Engineer: The target is a YhcH/YjgK/YiaL family protein from Vibrio, with this sequence: MLSGNINHLDRLSYVDNRIHDYVLKSVALAKENQEDGKFEINGDDVFLILVTAMTEPAVHRKSEIHYNYIDIQLLLKGDEVFGISGYTEAEYLDKEFENDVCFLPEIENEDFVTLHEGDFVIFYPGEAHRPLCSAGDSPQQIRKAIIKIHTRIFR

The starting minibinder is: MPRYRMTIDALQELFSEMGDGPSQDEQALFKASARREGYDPDAEYTLAELEELHRRFRRRYPPPR

Predicted starting complex, target first:
Amino acid sequence: MLSGNINHLDRLSYVDNRIHDYVLKSVALAKENQEDGKFEINGDDVFLILVTAMTEPAVHRKSEIHYNYIDIQLLLKGDEVFGISGYTEAEYLDKEFENDVCFLPEIENEDFVTLHEGDFVIFYPGEAHRPLCSAGDSPQQIRKAIIKIHTRIFR
Amino acid sequence: MPRYRMTIDALQELFSEMGDGPSQDEQALFKASARREGYDPDAEYTLAELEELHRRFRRRYPPPR
């Protein structure tokens, strides 16, 4: 898991230049498109979701992991809280699920991080995250970009 | 089998509880697409109506390979 802000995207050069370039392209597409949808960046290997959604109290959200795709969450408007954990039980890491998603019923040592407008977080395969949590008890409308990068690009 | 009416959220929760459903961000996109087509995400629909809505969504946004 790695976090940052779109005003400092040059820092992604310490991670990987391809990730940096895909995030740049995704930010450009997000500025050009006010509609919800999916956008190809590199076939099925790299794609972007733009969506306006409602947050909920964390008790109503599920934690999930991905297997094949890196998941980059970028806040365009509003605030989103993510439940996060650096630990995942081995039984969930050895499975593949339809739709590249496994929902986790229990999370050890879950912490919560708030993303503000322009913040992003990178979730690698196997890293647990609970999206669309509210900072409090009140649902809030947000807009975000989700960038999916297939791991086979790096192999 | 009894015929059920359910909300979009209830259907998505059912699939998530079975461990077989799209990511929560894909679920949010489906709700946004449904709202754009004039569906109320908080209203109840038959399974047939929801299946047809989902088929149009998948045609517009095909899953990755």
């Amino acid at each position: 898991m790695l976090s940052g802000n779109i005003n400092h995207l040059d820092r992604l050069s310490y991670v990987d230049n391809r990730i940096h370039d895909y995030v740049l392209k995704s930010v450009a597409l997000a500025k050009e498109n006010q509609e919800d949808g999916k956008f190809e960046i590199n076939g099925d290997d790299v794609f972007l979701i733009l969506v306006t959604a409602m947050t909920e109290p964390a008790v109503h959200r599920k934690s999930e992991i991905h297997y094949n795709y890196i998941d980059i969450q970028l806040l365009l408007k509003g605030d989103e809280v993510f439940g996060i954990s650096g630990y995942t039980e081995a039984e969930y890491l050895d499975k593949e699920f339809e739709n590249d998603v496994c929902f986790l019923p229990e999370i050890e040592n879950e912490d919560f991080v708030t993303l503000h407008e322009g913040d992003f977080v990178i979730f690698y395969p196997g890293e647990a995250h609970r999206p669309l949590c509210s900072a409090g008890d009140s649902p809030q409308q947000i807009r975000k970009a989700i960038i999916k990068i297939h791991t086979r690009i790096f192999r | 089998m009894p015929r059920y009416r359910m909300t979009i959220d209830a259907l998505q929760e059912l699939f998530s509880e079975m461990g077989d459903g799209p990511s929560q961000d894909e679920q949010a996109l489906f709700k946004a697409s449904a709202r754009r087509e004039g569906y109320d995400p908080d209203a109840e629909y038959t399974l047939a109506e929801l299946e047809e809505l989902h088929r149009r969504f998948r045609r517009r946004y095909p899953p990755p390979r």

Analyst: All the structures and binding changes here are computed predictions, not experimental observations.

Engineer: The binder's Leu29, in helix 2, rests against the target's Asp36, Gly37, Lys38 and Val51. What does Leu29Gln do to affinity?

Analyst: It sharply reduces predicted affinity, and the variant has no reliable bound arrangement. Leucine probably covers a nonpolar patch where an amide would shed water without finding good hydrogen-bond partners.

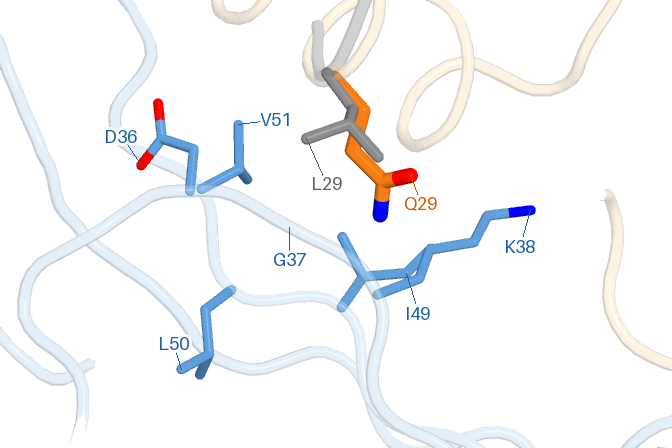
Leu29Gln is overlaid on the earlier design's pose near the target's Asp36, Gly37, Lys38 and Val51, with the old side chain gray, the new one orange and target residues blue. These views use one predicted model apiece and draw its polar contacts as dashes; the text counts only contacts that most of the models share.

Engineer: Asp25, also in helix 2, forms a salt bridge with the target's Lys144, hydrogen-bonds to Gln73 and touches Ile146, close to the like-charged Asp71. Does Asp25Trp make a stronger partner?

Analyst: No, a far weaker one in the prediction, with no dependable placement on the target. Tryptophan cannot form the salt bridge, and its bulk may not fit.

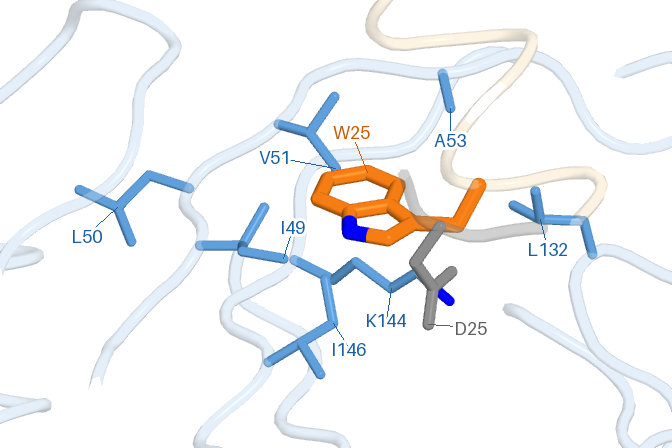
Asp25Trp is superimposed on the earlier pose, with the target's Val51, Lys144 and Ile146.

Engineer: Tyr61, in the binder's tail, lies against the target's Gly37 and Lys38 and hydrogen-bonds to the backbone of Asp36. Is Tyr61Ala likely to reinforce the interaction?

Analyst: No, it is predicted to undermine it. Alanine reaches only Lys38. The binder's Pro62 gains a backbone hydrogen bond to that lysine, while its Asp25 comes near the target's like-charged Glu80. Losing the ring's broad contact is the likely cost.

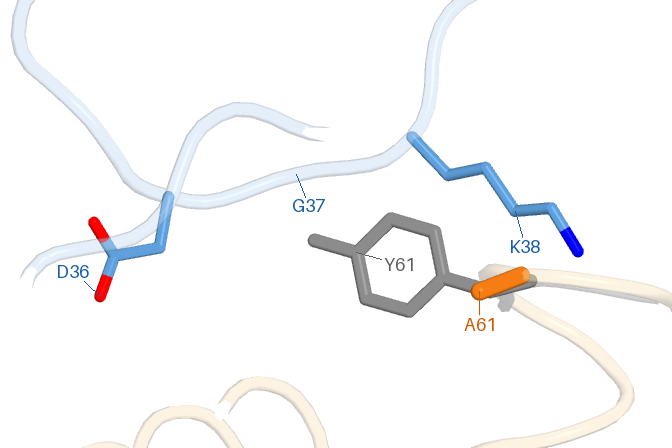
Tyr61Ala is shown beside the target's Asp36, Gly37 and Lys38.

Engineer: Next along the tail, Pro62 only grazes the target's Lys38. How does Pro62Ser affect affinity?

Analyst: It lowers the predicted affinity. Serine makes no lasting contact, and the binder's Arg65 loses its backbone hydrogen bond to the target's Asp44. Proline restricts backbone rotation, so it may hold the tail in shape.

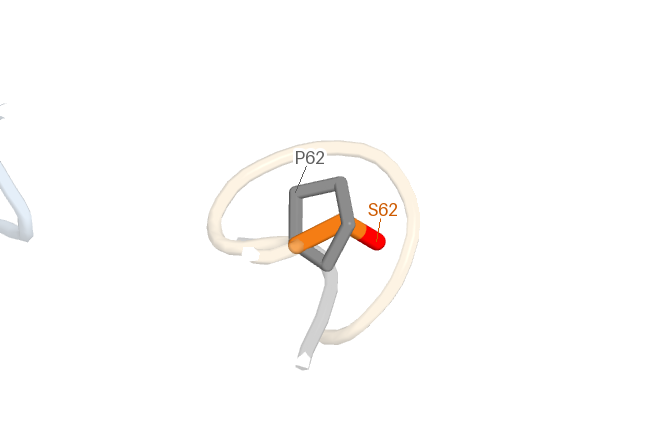
Pro62Ser is shown with no target residue near enough to draw.

Engineer: Back at Leu29, over the target's Asp36 to Lys38 and Val51, does Leu29Asn give a stronger partner?

Analyst: No, a much weaker one is predicted, and the binder's position becomes uncertain. Asparagine is close to leucine in size and branching, which suggests that nonpolar character matters here as well as shape.

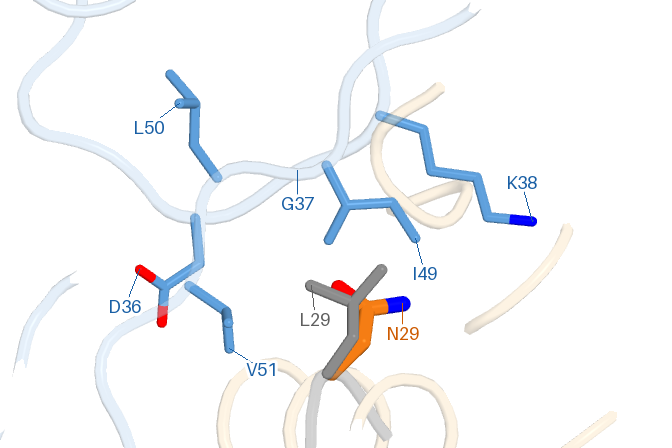
Leu29Asn is overlaid on the earlier pose by the target's Asp36, Gly37, Lys38 and Val51.

Engineer: Gln24, in helix 2, hydrogen-bonds to the target's Arg61, Glu64 and the Lys62 backbone, and nestles against Lys62, Phe103 and Pro131. Its own backbone also bonds to Glu64. Would Gln24Asp reinforce binding?

Analyst: No, predicted binding is badly undermined. Aspartate makes a salt bridge with Arg61 and still touches Pro131, but loses the other contacts and sits near the negative Glu64. Elsewhere, small gains come with losses, including the salt bridge from the binder's Glu26 to the target's Lys38. Glutamine's amide both donates and accepts hydrogen bonds, which probably suits this mixed-charge site better than a short acid.

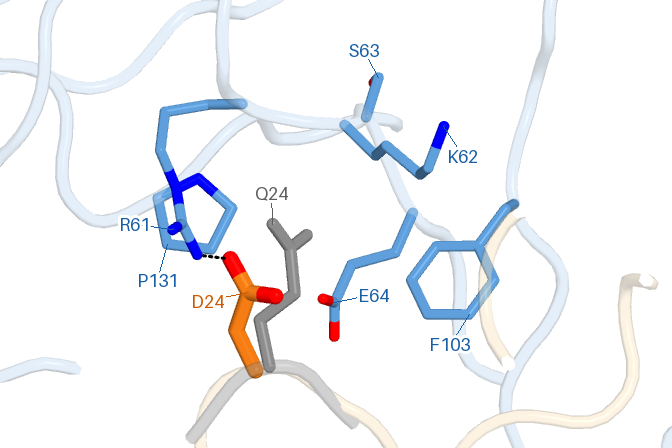
Gln24Asp is shown among the target's Arg61, Lys62, Glu64, Phe103 and Pro131.

Engineer: The binder's last residue, Arg65, leans on the target's Asp44 and bonds to it through its backbone. What does Arg65Lys do to affinity?

Analyst: It leaves predicted affinity about where it was, so arginine stays. Lysine loses the packing but keeps the backbone hydrogen bond and the positive charge, which may be enough.

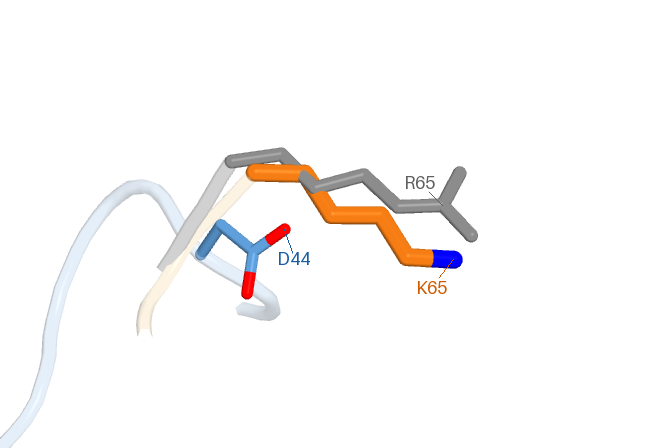
Arg65Lys is shown next to the target's Asp44.

Engineer: Pro22, in the loop before helix 2, brushes the target's Asn99, Val101 and Phe103. Does Pro22Ala make a stronger partner?

Analyst: Yes, a stronger one by prediction, and it becomes the working design. Alanine only skims Val101 and Phe103, but the binder's Asp20 gains a hydrogen bond to the target's Asn99. Removing the proline may let the loop settle more comfortably.

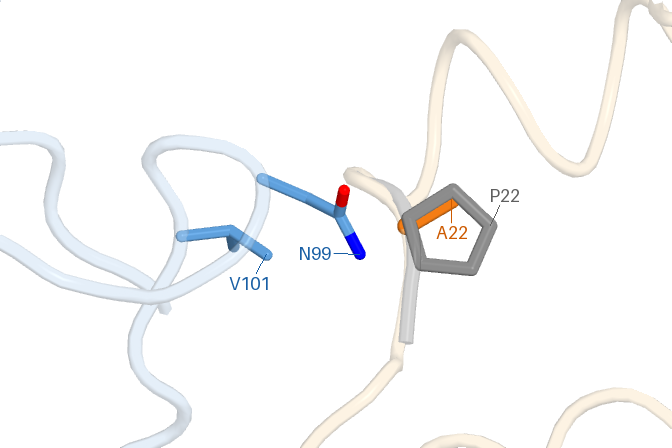
Pro22Ala is shown near the target's Asn99 and Val101.

Engineer: In this new working design, Leu29 still covers the target's Asp36 to Lys38 and Val51. Is Leu29Ser likely to reinforce the interaction?

Analyst: No, it is expected to weaken it severely, leaving no trustworthy model of the complex. Serine, like glutamine and asparagine, presumably cannot replace leucine's hydrophobic packing.

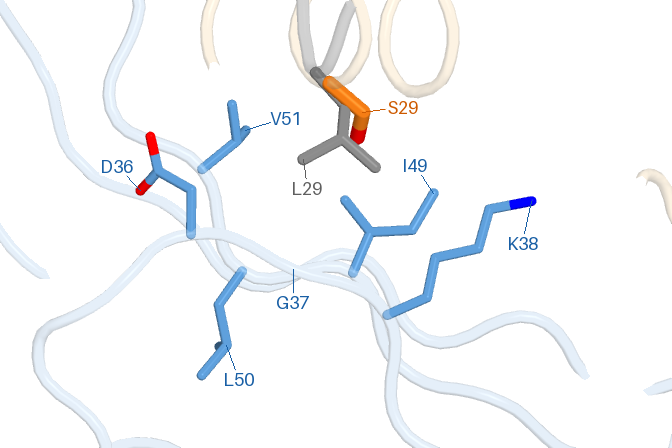
Leu29Ser is laid over the earlier pose at the target's Asp36, Gly37, Lys38 and Val51.

Engineer: Gln12, in helix 1, has no consistent contact with the target. What does Gln12Glu do to affinity?

Analyst: It raises predicted affinity, so the working design now carries Pro22Ala + Gln12Glu. Glutamate forms a salt bridge with the target's Lys62 and rests on Phe103. The binder's Asp9 also pairs with that lysine, replacing Glu13, and Ile8 settles against the target's Arg61 and Lys62. The binder's Ser16 leaves Phe103, and its Asp20 is no longer near the target's like-charged Glu98. The added charge seems to seat helix 1 better against this basic patch.

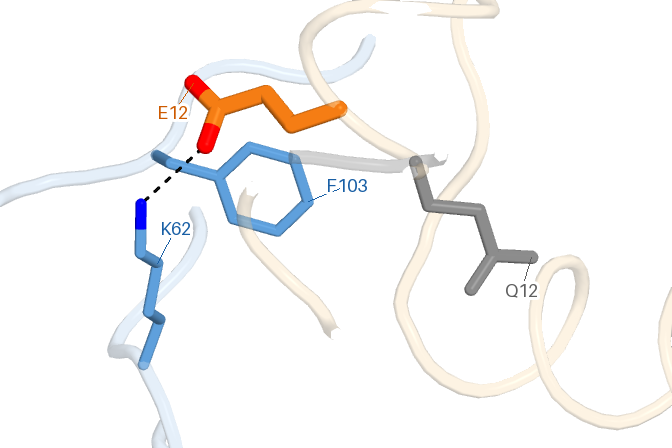
Gln12Glu is shown with the target's Lys62 and Phe103.

Engineer: Does Asp9Phe, at the binder residue now salt-bridged to the target's Lys62, give a stronger partner?

Analyst: No, a roughly equivalent one in the model, and it is not kept. The ring lies against the lysine, so packing may offset the lost salt bridge while the binder's Glu12 supplies the negative charge.

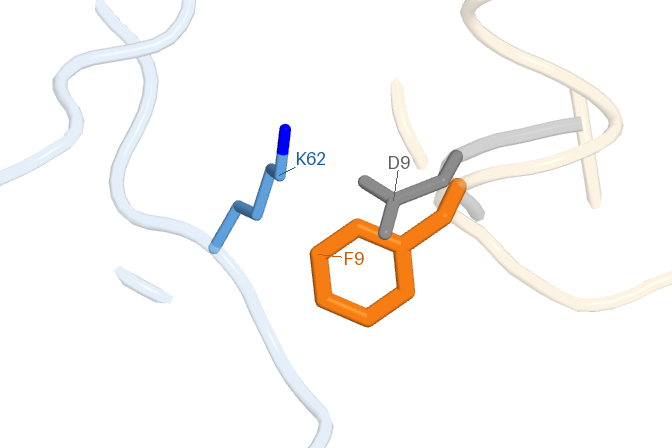
Asp9Phe is shown beside the target's Lys62.

Engineer: Returning to Gln24 and its hydrogen bonds with the target's Arg61, Lys62 and Glu64, would Gln24Arg reinforce the interaction?

Analyst: No, it is predicted to undermine it. Arginine keeps the packing and its backbone bond to Glu64, but loses the side-chain hydrogen bonds and puts positive charge near Arg61 and Lys62. The binder's Ile8 and Asp9 lose hold of Lys62, and its Ser16 loses a bond to the target's Glu98. With both charges faring worse, this site appears to prefer the neutral amide.

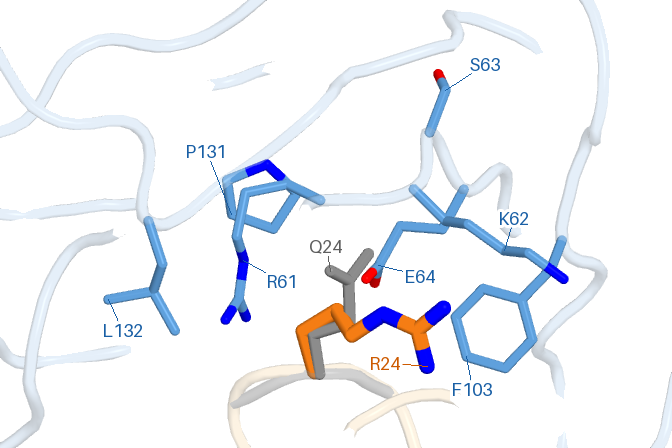
Gln24Arg is shown among the target's Arg61, Lys62, Glu64, Phe103 and Pro131.

Engineer: The binder's Pro62 now hydrogen-bonds through its backbone to the target's Lys38. What does Pro62Lys do to affinity?

Analyst: It reduces predicted affinity. The backbone bond survives, so the contacts don't explain the drop. As with serine, a floppier tail is a plausible cause.

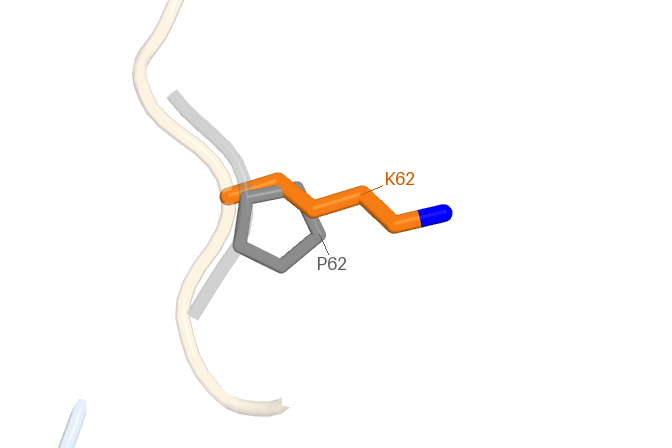
Pro62Lys is shown with no target residue within drawing range.

Engineer: The binder's Tyr61 currently lies on the target's Gly37 and Lys38. Does Tyr61Leu make a stronger partner?

Analyst: No, a far weaker one is predicted. Leucine touches only Lys38. The binder's Pro62 loses its bond to that lysine, and Pro64 comes off the target's Asp44 and Phe47. New contacts from the binder's Glu26 to Lys38 and Leu29 to Val51 don't compensate. Neither alanine nor leucine reaches Gly37, which suggests that a flat ring suits this surface.

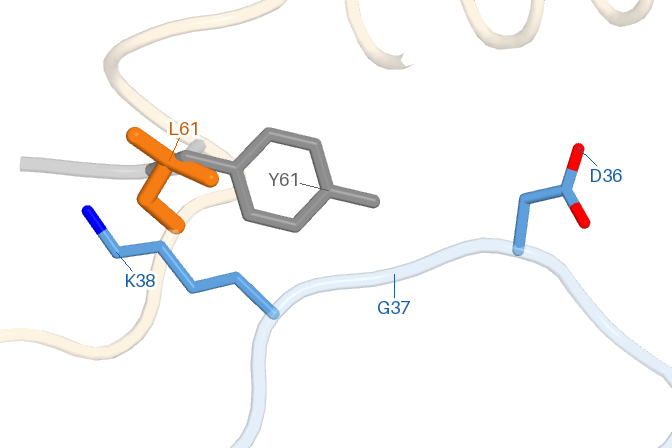
Tyr61Leu is shown by the target's Asp36, Gly37 and Lys38.

Engineer: Ser23, just before helix 2, lightly touches the target's Glu64, His66 and Val101. Is Ser23Asn likely to reinforce binding?

Analyst: No, predicted binding stays much as it is, and serine remains. Asparagine packs against His66 and Val101, and the binder's Glu26 gains a hydrogen bond to the target's Asn99. The contacts don't reveal why this brings no benefit.

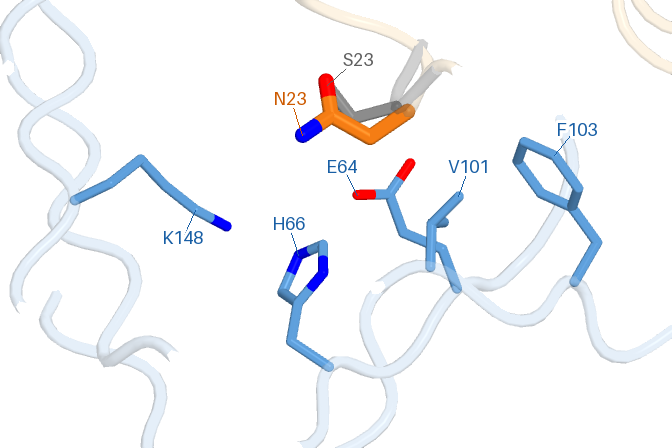
Ser23Asn is shown near the target's Glu64, His66 and Val101.

Engineer: Ala28, in helix 2, only just reaches the target's Val51 and Ala53. How does Ala28Leu affect affinity?

Analyst: It makes little difference to predicted affinity, so it is not carried forward. Leucine meets Val51, Ala53 and Leu132, and the binder's Arg36 gains a hydrogen bond to the backbone of the target's Asp36. There seems to be room for a larger hydrophobic side chain, but no clear reward.

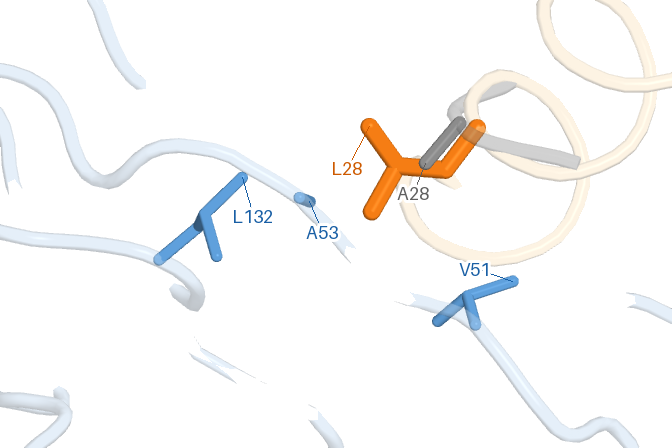
Ala28Leu is shown with the target's Val51, Ala53 and Leu132.

Engineer: The binder's Arg36, in helix 2, has only a glancing contact with the target's Glu35. Does Arg36Ala give a stronger partner?

Analyst: No, the predicted partner is about equivalent, and the working design stands. Alanine makes no persistent contact, so the arginine probably contributes little.

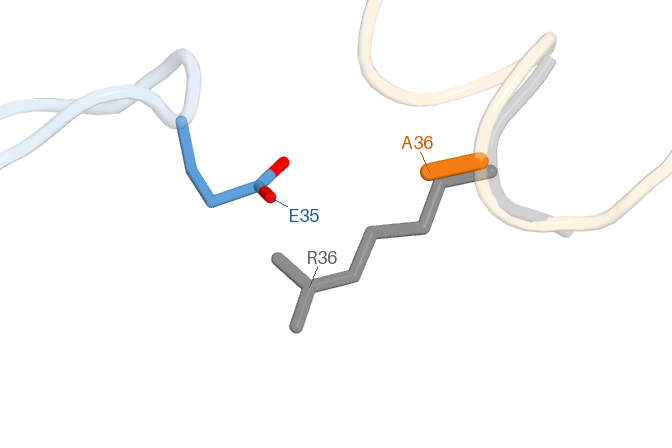
Arg36Ala is shown near the target's Glu35.

Engineer: Which design comes out best overall?

Analyst: The one with Pro22Ala + Gln12Glu, predicted to bind far better than the start, with a confidently modelled interface. Its sequence is: MPRYRMTIDALEELFSEMGDGASQDEQALFKASARREGYDPDAEYTLAELEELHRRFRRRYPPPR

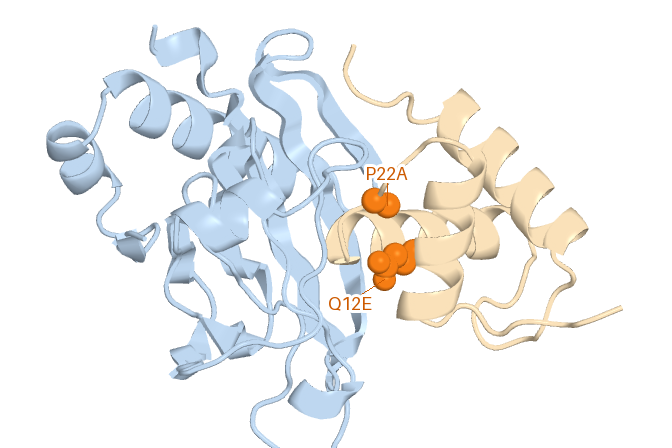
The final complex shows the target in pale blue, the binder in pale orange and the side chains changed by Pro22Ala + Gln12Glu as orange spheres.

Engineer: So what does this target want from a binder?

Analyst: The predictions favor three anchors in the binder's helix 2. They are a neutral amide at Gln24 for the target's Arg61, Lys62 and Glu64, a small acid at Asp25 for Lys144 and Gln73, and a hydrophobic side chain at Leu29 over Asp36 and Gly37. In the binder's tail, they favor the aromatic Tyr61 against the target's Gly37 and Lys38, followed by the rigid Pro62. Helix 1 benefits from glutamate at position 12, facing the target's Lys62, and the loop does better with alanine than proline at 22.

Binder positions 9, 23, 28, 36 and 65 tolerate the swaps tried, and added contacts alone do not ensure better predicted binding. The predictions argue against polar residues at 29, either charge at 24, a bulky aromatic at 25, and giving up the ring at 61 or the proline at 62.